Engineer: The target is a VapC family toxin of a type II toxin-antitoxin system, from a Chloroflexota bacterium: MATSNSNGQDAKVFDFTSALPFTIYWDANFILNSVYERGRWHAECVAFGTRLDQSETISYVSTLALDEVWFSLLQLLIHDDYPDTSFWRIVNADSSVIKNYINRLEQITNDIYNNPRVRVISVGSRAPLRALKHMREFYLLPRDALHLATMRQRKIKHLVTTDADFLPATGISIYTCNPKLFKR

The starting design is a 72-residue minibinder: GDEELAEALRELYAEIKKADLTPEEAEELSDASNDMLSDNLGNPKASDVLKKITFYLHMKAFDLRQEEKRRQ

Backbone model:
């Protein structure tokens, strides 16, 4: 079977060795894999991040992606420390446990803000209206639809992600290391 | 046409390098340059200059913010 982008109807897909674009938007899972050593795609995402840092590519991270990274990383780190107890039981029993992880979240956030190749951007007050159109057209869940709406507002056409959910979105290109996005 | 815009953008780039910008002004100009780039992808001469302008202003804004941090 031909690739998913043979007619230009779906997103074009590139591997991490492909030529870099001028601008690229970071999905939260790319950031999460880059900062969480036990992440499935950690080595691949760190290597791609290094390529981006050594290029003239401008990278964009939304405040939505930061929120996703913070919550997901908190869950992962608490699970690493309390593998037999659910995240919600730990936090509901003693919310001050979060204090033990704040320095790690701050460090990751500061590394993003101090990266000269990265710009942190807002989602914008009109993005939800555009996101609803994307949910209708591409069957994206709300968070992914907000990411796509943010990209389109800023005219950013390249996305780095390991998530196949963006494949139906027309007019974007995806950089990934996940072999499932290349299935034929 | 195409060459006229590219020449105008090269002149603008030279003036931008001389300008005494705040970090906020540099970011705003980088955003405007990137927006213009997206509308001019079919003009290679103009788009090449717009990429240079956009990247220069992005890095300038970052550098200016770092200078502000050191002064505080």
């Amino acid at each position: 079977m031909a690739t998913s982008n043979s007619n230009g109807q779906d997103a074009k897909v590139f591997d991490f060795t492909s030529a870099l674009p001028f601008t690229i938007y970071w999905d939260a899972n790319f950031i999460l894999n880059s900062v969480y050593e036990r992440g499935r795609w950690h080595a691949e995402c760190v290597a791609f991040g290094t390529r981006l840092d050594q290029s003239e590519t401008i990278s964009y991270v939304s405040t939505l992606a930061l929120d996703e990274v913070w919550f997901s990383l908190l869950q992962l780190l608490i699970h690493d420390d309390y593998p037999d107890t659910s995240f919600w039981r730990i936090v509901n029993a003693d919310s001050s446990v979060i204090k033990n992880y704040i320095n790690r979240l701050e460090q990751i956030t500061n590394d993003i803000y101090n990266n000269p190749r990265v710009r942190v951007i807002s989602v914008g007050s009109r993005a939800p209206l555009r996101a609803l159109k994307h949910m209708r057209e591409f069957y994206l869940l709300p968070r992914d639809a907000l990411h796509l709406a943010t990209m389109r507002q800023r005219k950013i056409k390249h996305l780095v992600t390991t998530d196949a959910d963006f494949l139906p979105a027309t007019g974007i290109s995806i950089y990934t290391c996940n072999p499932k996005l290349f299935k034929r | 046409g195409d060459e006229e815009l590219a020449e105008a953008l090269r002149e603008l780039y030279a003036e931008i390098k001389k300008a005494d910008l705040t970090p906020e002004e540099a970011e705003e100009l980088s955003d405007a340059s990137n927006d213009m780039l997206s509308d001019n992808l079919g003009n290679p001469k103009a788009s090449d200059v717009l990429k240079k302008i956009t990247f220069y202003l992005h890095m300038k804004a970052f550098d200016l913010r770092q200078e502000e941090k050191r002064r505080q």

Where do they meet?

Analyst: The binder's second and third helices cover the target's Phe22, Glu56, Ile58, the Asn114 to Pro116 stretch, and the basic Arg117, Arg119, Arg154 and Lys155. Every structure and effect here comes from comparing computed models, and none is measured. Each candidate is judged against the template, the best design so far.

Engineer: The binder's Asp35 forms a salt bridge with the target's Lys155. Predicted gain, loss or no change from Asp35→Ala?

Analyst: A gain, so this becomes the template. Ala35 only grazes Lys155. The contacts don't explain the improvement, but the bridge appears dispensable.

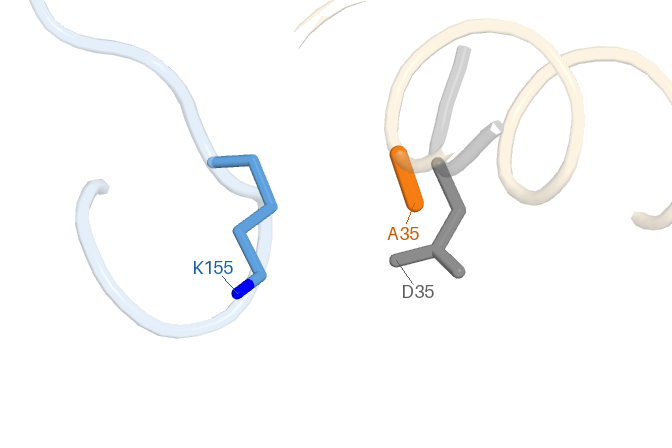
Asp35→Ala beside the target's Lys155, with the old side chain gray, the new one orange and target residues blue. Here and below, any dashes link polar atoms that lie close in one sampled model; the description keeps to bonds found in a majority of the models.

Engineer: Lys51 rests against the target's Phe22. I need a binder at least as good as the template. Does Lys51→Glu clear that bar?

Analyst: No, it is predicted to fall far short, with no reliable placement on the target. Lysine's long hydrocarbon stem may cover the ring in a way that the shorter, negative glutamate cannot.

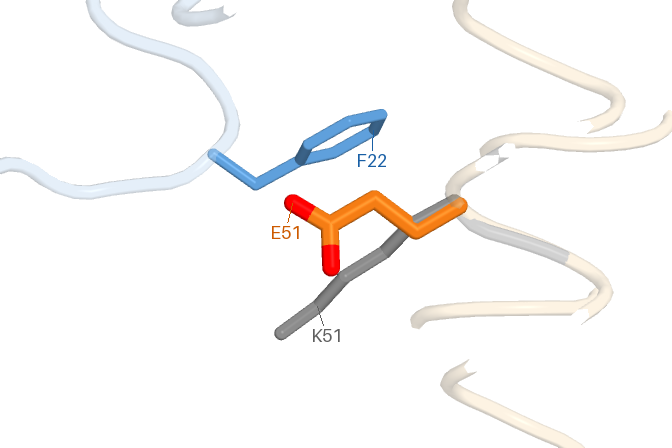
Lys51→Glu near the target's Phe22, overlaid on the earlier design's pose.

Engineer: Asp2, in the first helix, has no lasting target contact. Would Asp2→Glu bind weaker or stronger?

Analyst: Probably neither; the predictions are roughly equal, and the template stays. Glu2 keeps the charge and likewise makes no lasting contact.

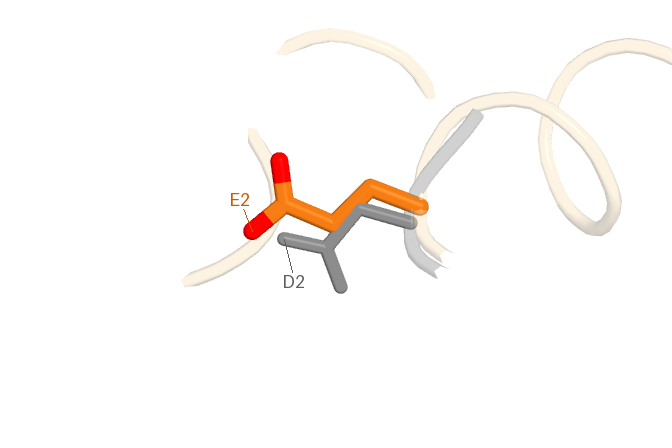
Asp2→Glu, with no target residue near enough to draw.

Engineer: Asn34, in the second helix, hydrogen-bonds to the backbone of the target's Arg154. Gain or loss from Asn34→Arg?

Analyst: A large predicted loss, and the complex becomes uncertain. A long, positive side chain is probably unwelcome so near the target's Arg154 and Lys155.

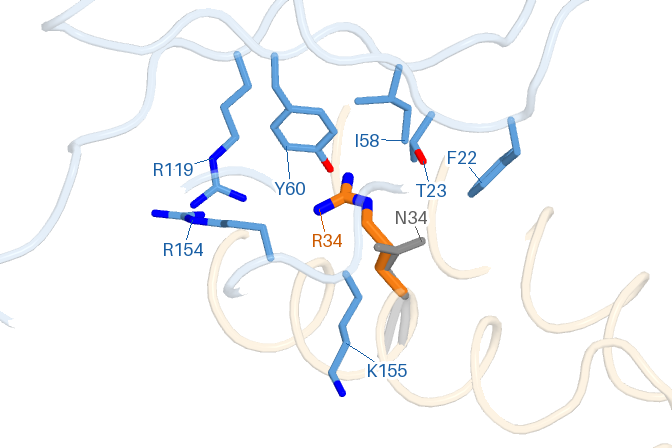
Asn34→Arg overlaid on the earlier pose, among target residues including Phe22, Arg154 and Lys155.

Engineer: Glu27 lies against the target's Arg119, Met59 against Pro116, and Phe62 across Asn114, Asn115 and Pro116. Do Glu27→Lys, Met59→Val and Phe62→Tyr together clear the bar?

Analyst: No, they fall far short in the prediction, which finds no convincing arrangement. Charge repulsion at Arg119 or a poorer fit around Pro116 could be responsible, but this candidate cannot separate them.

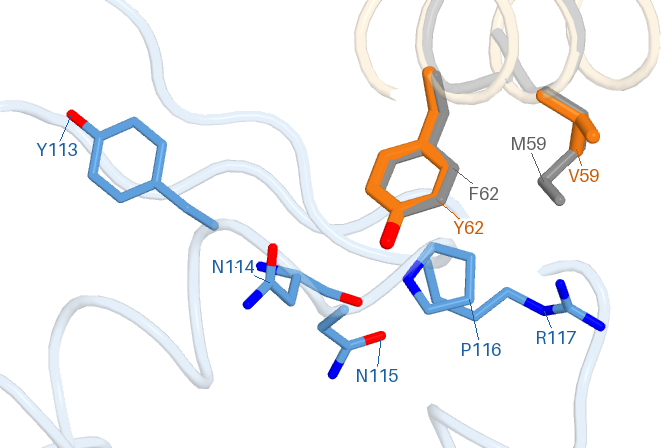
Phe62→Tyr and Met59→Val overlaid on the earlier pose, beside the target's Tyr113 to Arg117.

Engineer: Met36 has no stable contact, Phe55 touches the target's Phe22, Glu56, Ile58 and Arg117, and Phe62 covers Asn114 to Pro116. Weaker or stronger with Met36→Ile, Phe55→Glu and Phe62→His?

Analyst: Weaker, the models suggest. Ile36 stays off the interface, Glu55 pairs with Arg117 but sits near the negative Glu56, and His62 keeps only Pro116. Repulsion and lost nonpolar contact may outweigh the new salt bridge, though no edit can be blamed individually.

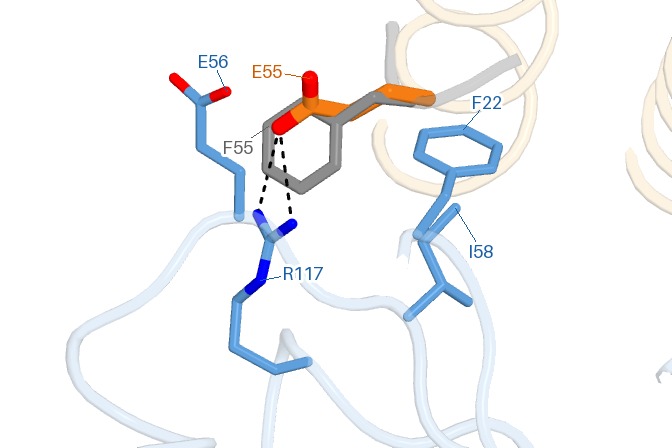
Phe55→Glu among the target's Phe22, Glu56, Ile58 and Arg117.

Engineer: At that same position, gain, loss or no change from Phe55→Leu alone?

Analyst: Essentially no predicted change, so Phe55 stays. Leucine keeps the target's Glu56 and Ile58 while giving up Phe22 and Arg117. A nonpolar side chain seems sufficient, even without a ring.

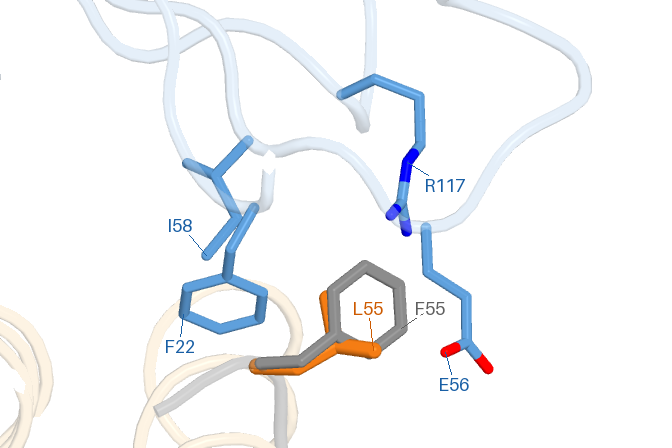
Phe55→Leu with the target's Phe22, Glu56, Ile58 and Arg117.

Engineer: Back to Asn34 and its bond to the target's Arg154 backbone. Does Asn34→His clear the bar?

Analyst: Yes, it is predicted to surpass it, and is carried forward. His34 keeps that bond, hydrogen-bonds to Thr23, and nestles against Phe22, Thr23, Lys155 and Ile156. A compact, mostly neutral ring probably fills this space without arginine's length or charge.

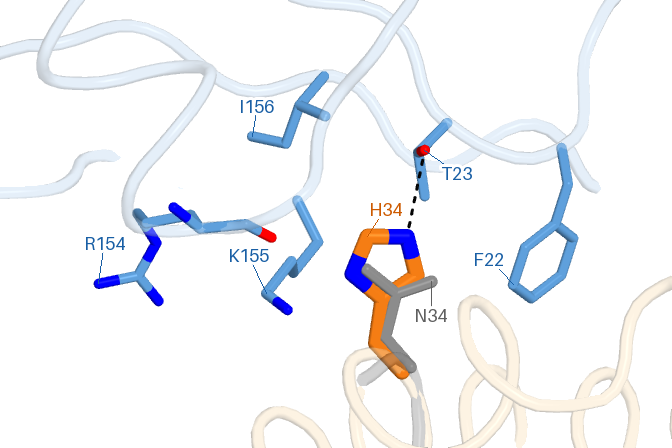
Asn34→His among the target's Phe22, Thr23, Arg154, Lys155 and Ile156.

Engineer: The binder's His58, in the third helix, touches the target's Ile58 and Arg119 and hydrogen-bonds to the Pro116 backbone. Weaker or stronger with His58→Val?

Analyst: Much weaker, by prediction. Valine keeps both packing partners but cannot make the hydrogen bond, which is the likely cost. A new salt bridge from the binder's Asp39 to Lys155 doesn't compensate.

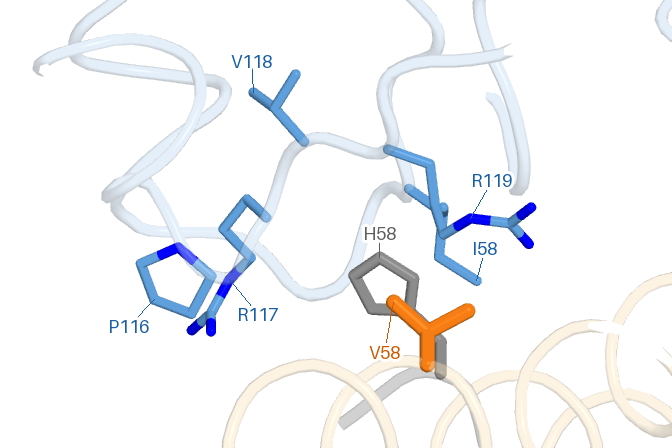
His58→Val beside the target's Ile58 and Pro116 to Arg119.

Engineer: Glu27 leans on the target's Arg119. Gain, loss or no change from Glu27→Ala?

Analyst: No real change is predicted, and the template keeps Glu27. Alanine hardly reaches Arg119, so the glutamate seems to contribute little.

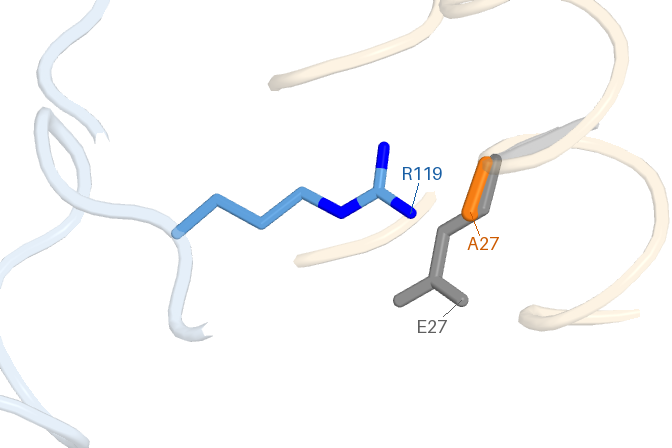
Glu27→Ala beside the target's Arg119.

Engineer: Lys69, late in the third helix, hydrogen-bonds to the target's Asn114. Does Lys69→Gln clear the bar?

Analyst: No, the prediction puts it far below. Gln69 loses Asn114 and merely brushes Ser122. Lysine's reach or charged tip may help hold this end of the helix in place.

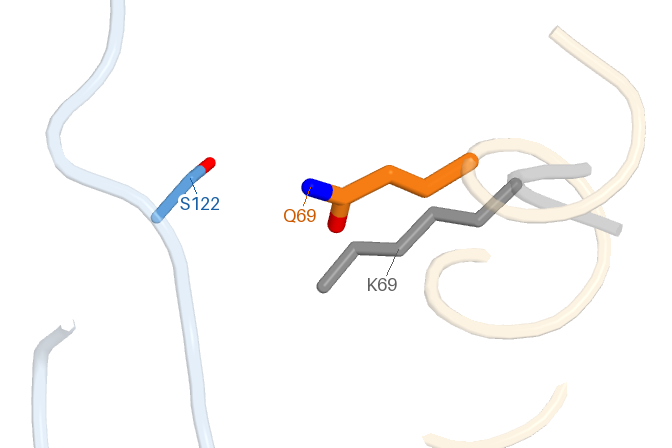
Lys69→Gln near the target's Ser122, with the old binder overlaid on the new pose.

Engineer: Glu27 again, against the target's Arg119: weaker or stronger with Glu27→Lys alone?

Analyst: Much weaker, in the model. Lys27 still touches Arg119, setting like charges together, and the binder's His34 loses its Thr23 hydrogen bond and Ile156 contact. Since alanine is tolerated, the added positive charge is the likely problem.

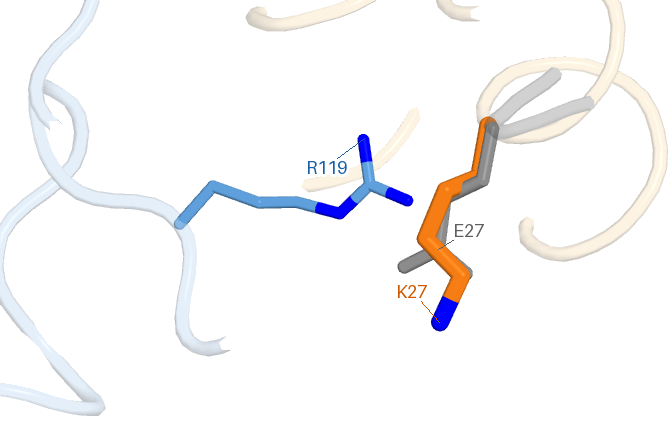
Lys in place of the binder's Glu27, beside the target's Arg119.

Engineer: And Glu27→Arg, facing that same arginine: gain or loss?

Analyst: A predicted loss, though milder than with lysine. Like charges meet again, His34 suffers the same losses, and the binder's Lys69 lets go of Asn114. Repulsion here seems to unsettle distant contacts.

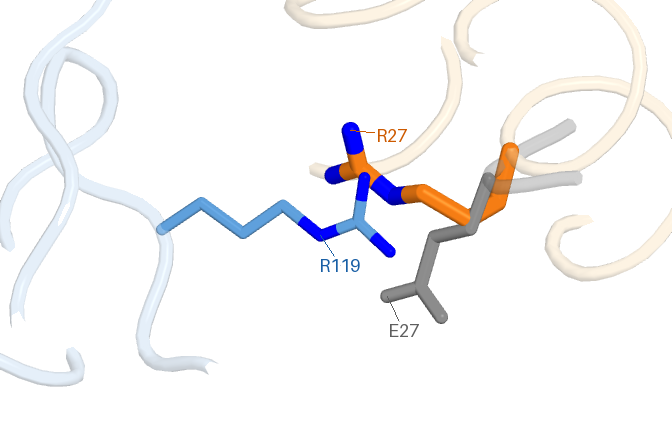
Glu27→Arg next to the target's Arg119.

Engineer: Ser30 in the second helix, Leu41 in the following loop and Val49 in the third helix all lack steady target contacts. Do Ser30→Gln, Leu41→Glu and Val49→Ala clear the bar?

Analyst: Yes, they are predicted to exceed it, and all enter the template. Gln30 lies along the target's Arg119 and hydrogen-bonds to it and Tyr60, while Glu41 forms a salt bridge with Lys157. Ala49 stays out of contact, and the binder's His58 picks up Val118. The new polar contacts plausibly help, but the credit belongs to the set.

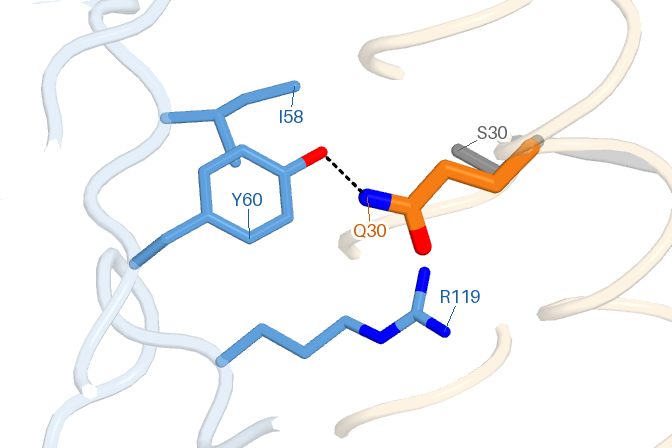
Ser30→Gln with the target's Ile58, Tyr60 and Arg119.

Engineer: The binder's His58 now touches the target's Ile58, Val118 and Arg119, and still bonds to the Pro116 backbone. Weaker or stronger with His58→Ile?

Analyst: Much weaker is the expectation, with no dependable binding geometry. Like valine, isoleucine branches near the backbone and cannot donate a side-chain hydrogen bond, so histidine's flat shape and polar nitrogen may both matter.

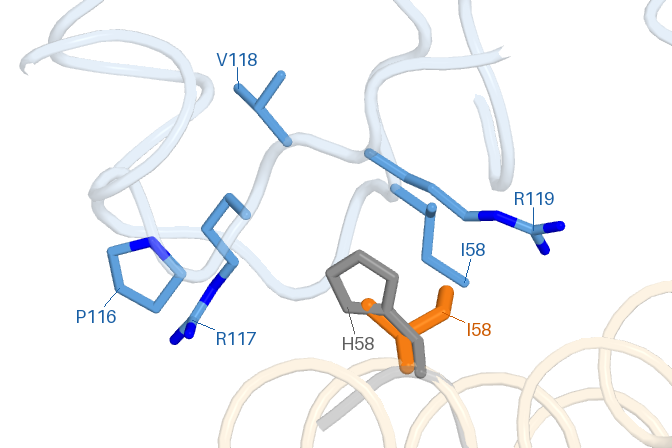
His58→Ile overlaid on the earlier pose, by the target's Ile58 and Pro116 to Arg119.

Engineer: Gln30 bonds to the target's Tyr60 and Arg119, Asp31 forms salt bridges with Arg119 and Arg154, and Thr54 touches Phe22. Gain or loss from Gln30→Glu, Asp31→Leu and Thr54→Val?

Analyst: A predicted loss. Glu30 keeps Tyr60 and pairs with Arg119, Leu31 rests on Tyr60 and Arg154, and Val54 keeps Phe22. Elsewhere, the binder's Glu27 gains a backbone hydrogen bond with Arg119 and Ser38 engages Lys155, but His34 leaves Phe22. Losing Asp31's bridges is a plausible cause, though it isn't isolated.

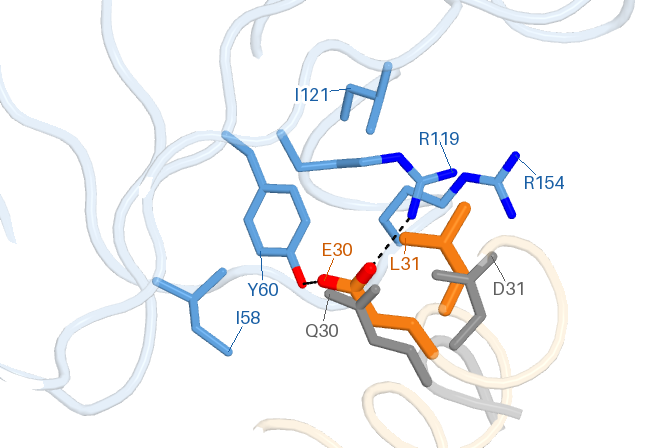
Gln30→Glu and Asp31→Leu near target residues including Tyr60, Arg119 and Arg154.

Engineer: Glu27 meets the target's Arg119, Met59 meets Pro116, and Phe62 spans Asn114 to Pro116. Do Glu27→Gln, Met59→Arg and Phe62→Gly clear the bar?

Analyst: No, they are predicted to miss it widely. Gln27 keeps Arg119, but Arg59 brings positive charge near Arg117 and Gly62 has no lasting contact. The binder's Gln30, Phe55 and His58 also lose some packing. Repulsion, the missing ring and glycine's tendency to loosen helices could all contribute.

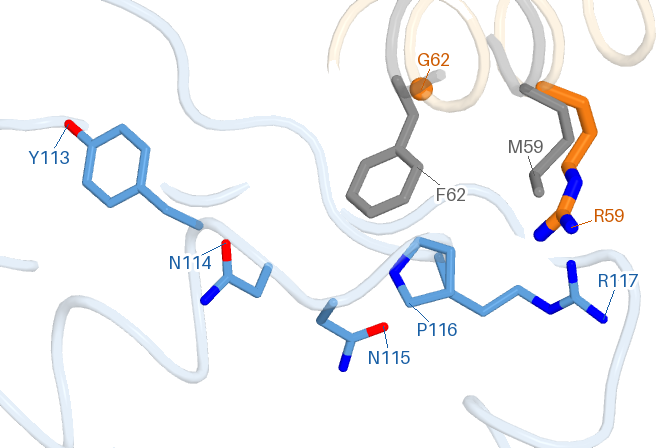
Phe62→Gly and Met59→Arg beside the target's Tyr113 to Arg117.

Engineer: Ala35 now sits against the target's Lys155. Weaker or stronger with Ala35→Gly?

Analyst: Probably neither; the predictions are about level, so alanine stays. Gly35 hydrogen-bonds to Lys155 through its backbone, suggesting that little side chain is needed here.

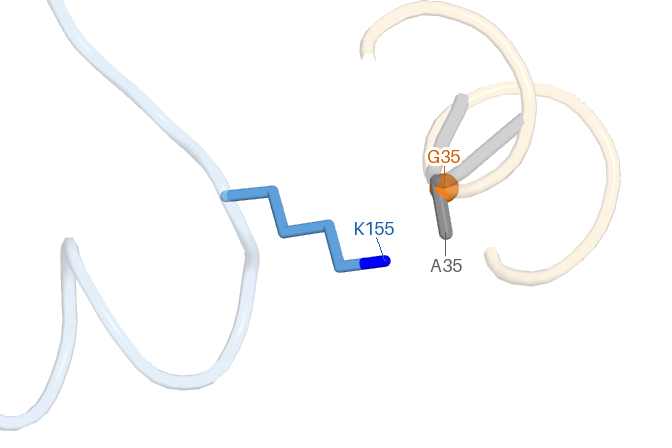
Ala35→Gly beside the target's Lys155.

Engineer: Which design is best overall?

Analyst: The one carrying Ser30→Gln, Asn34→His, Asp35→Ala, Leu41→Glu and Val49→Ala. It is predicted to bind far better than the start, with a confidently modelled interface: GDEELAEALRELYAEIKKADLTPEEAEELQDASHAMLSDNEGNPKASDALKKITFYLHMKAFDLRQEEKRRQ

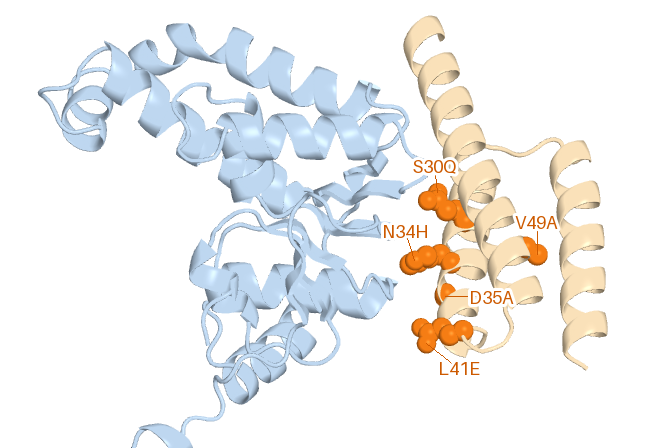
The final complex, target pale blue and binder pale orange, with side chains that differ from the start as orange spheres.

Engineer: So what does this target want from a binder?

Analyst: The predictions favor histidines that both pack and hydrogen-bond to the target's backbone: binder position 34 at Arg154, and 58 at Pro116. They favor lysines at 51, against Phe22, and 69, reaching Asn114, along with a nonpolar residue at 55 and a small one at 35.

With less certainty, since the evidence comes from combined edits, they favor Gln30, Asp31 and Glu41 facing the target's basic side chains, and Met59 and Phe62 covering Pro116.

They argue against positive charge at 27, arginine at 34, glutamate at 51, glutamine at 69, and valine or isoleucine at 58. Even on this basic surface, a salt bridge alone does not ensure a better predicted binder.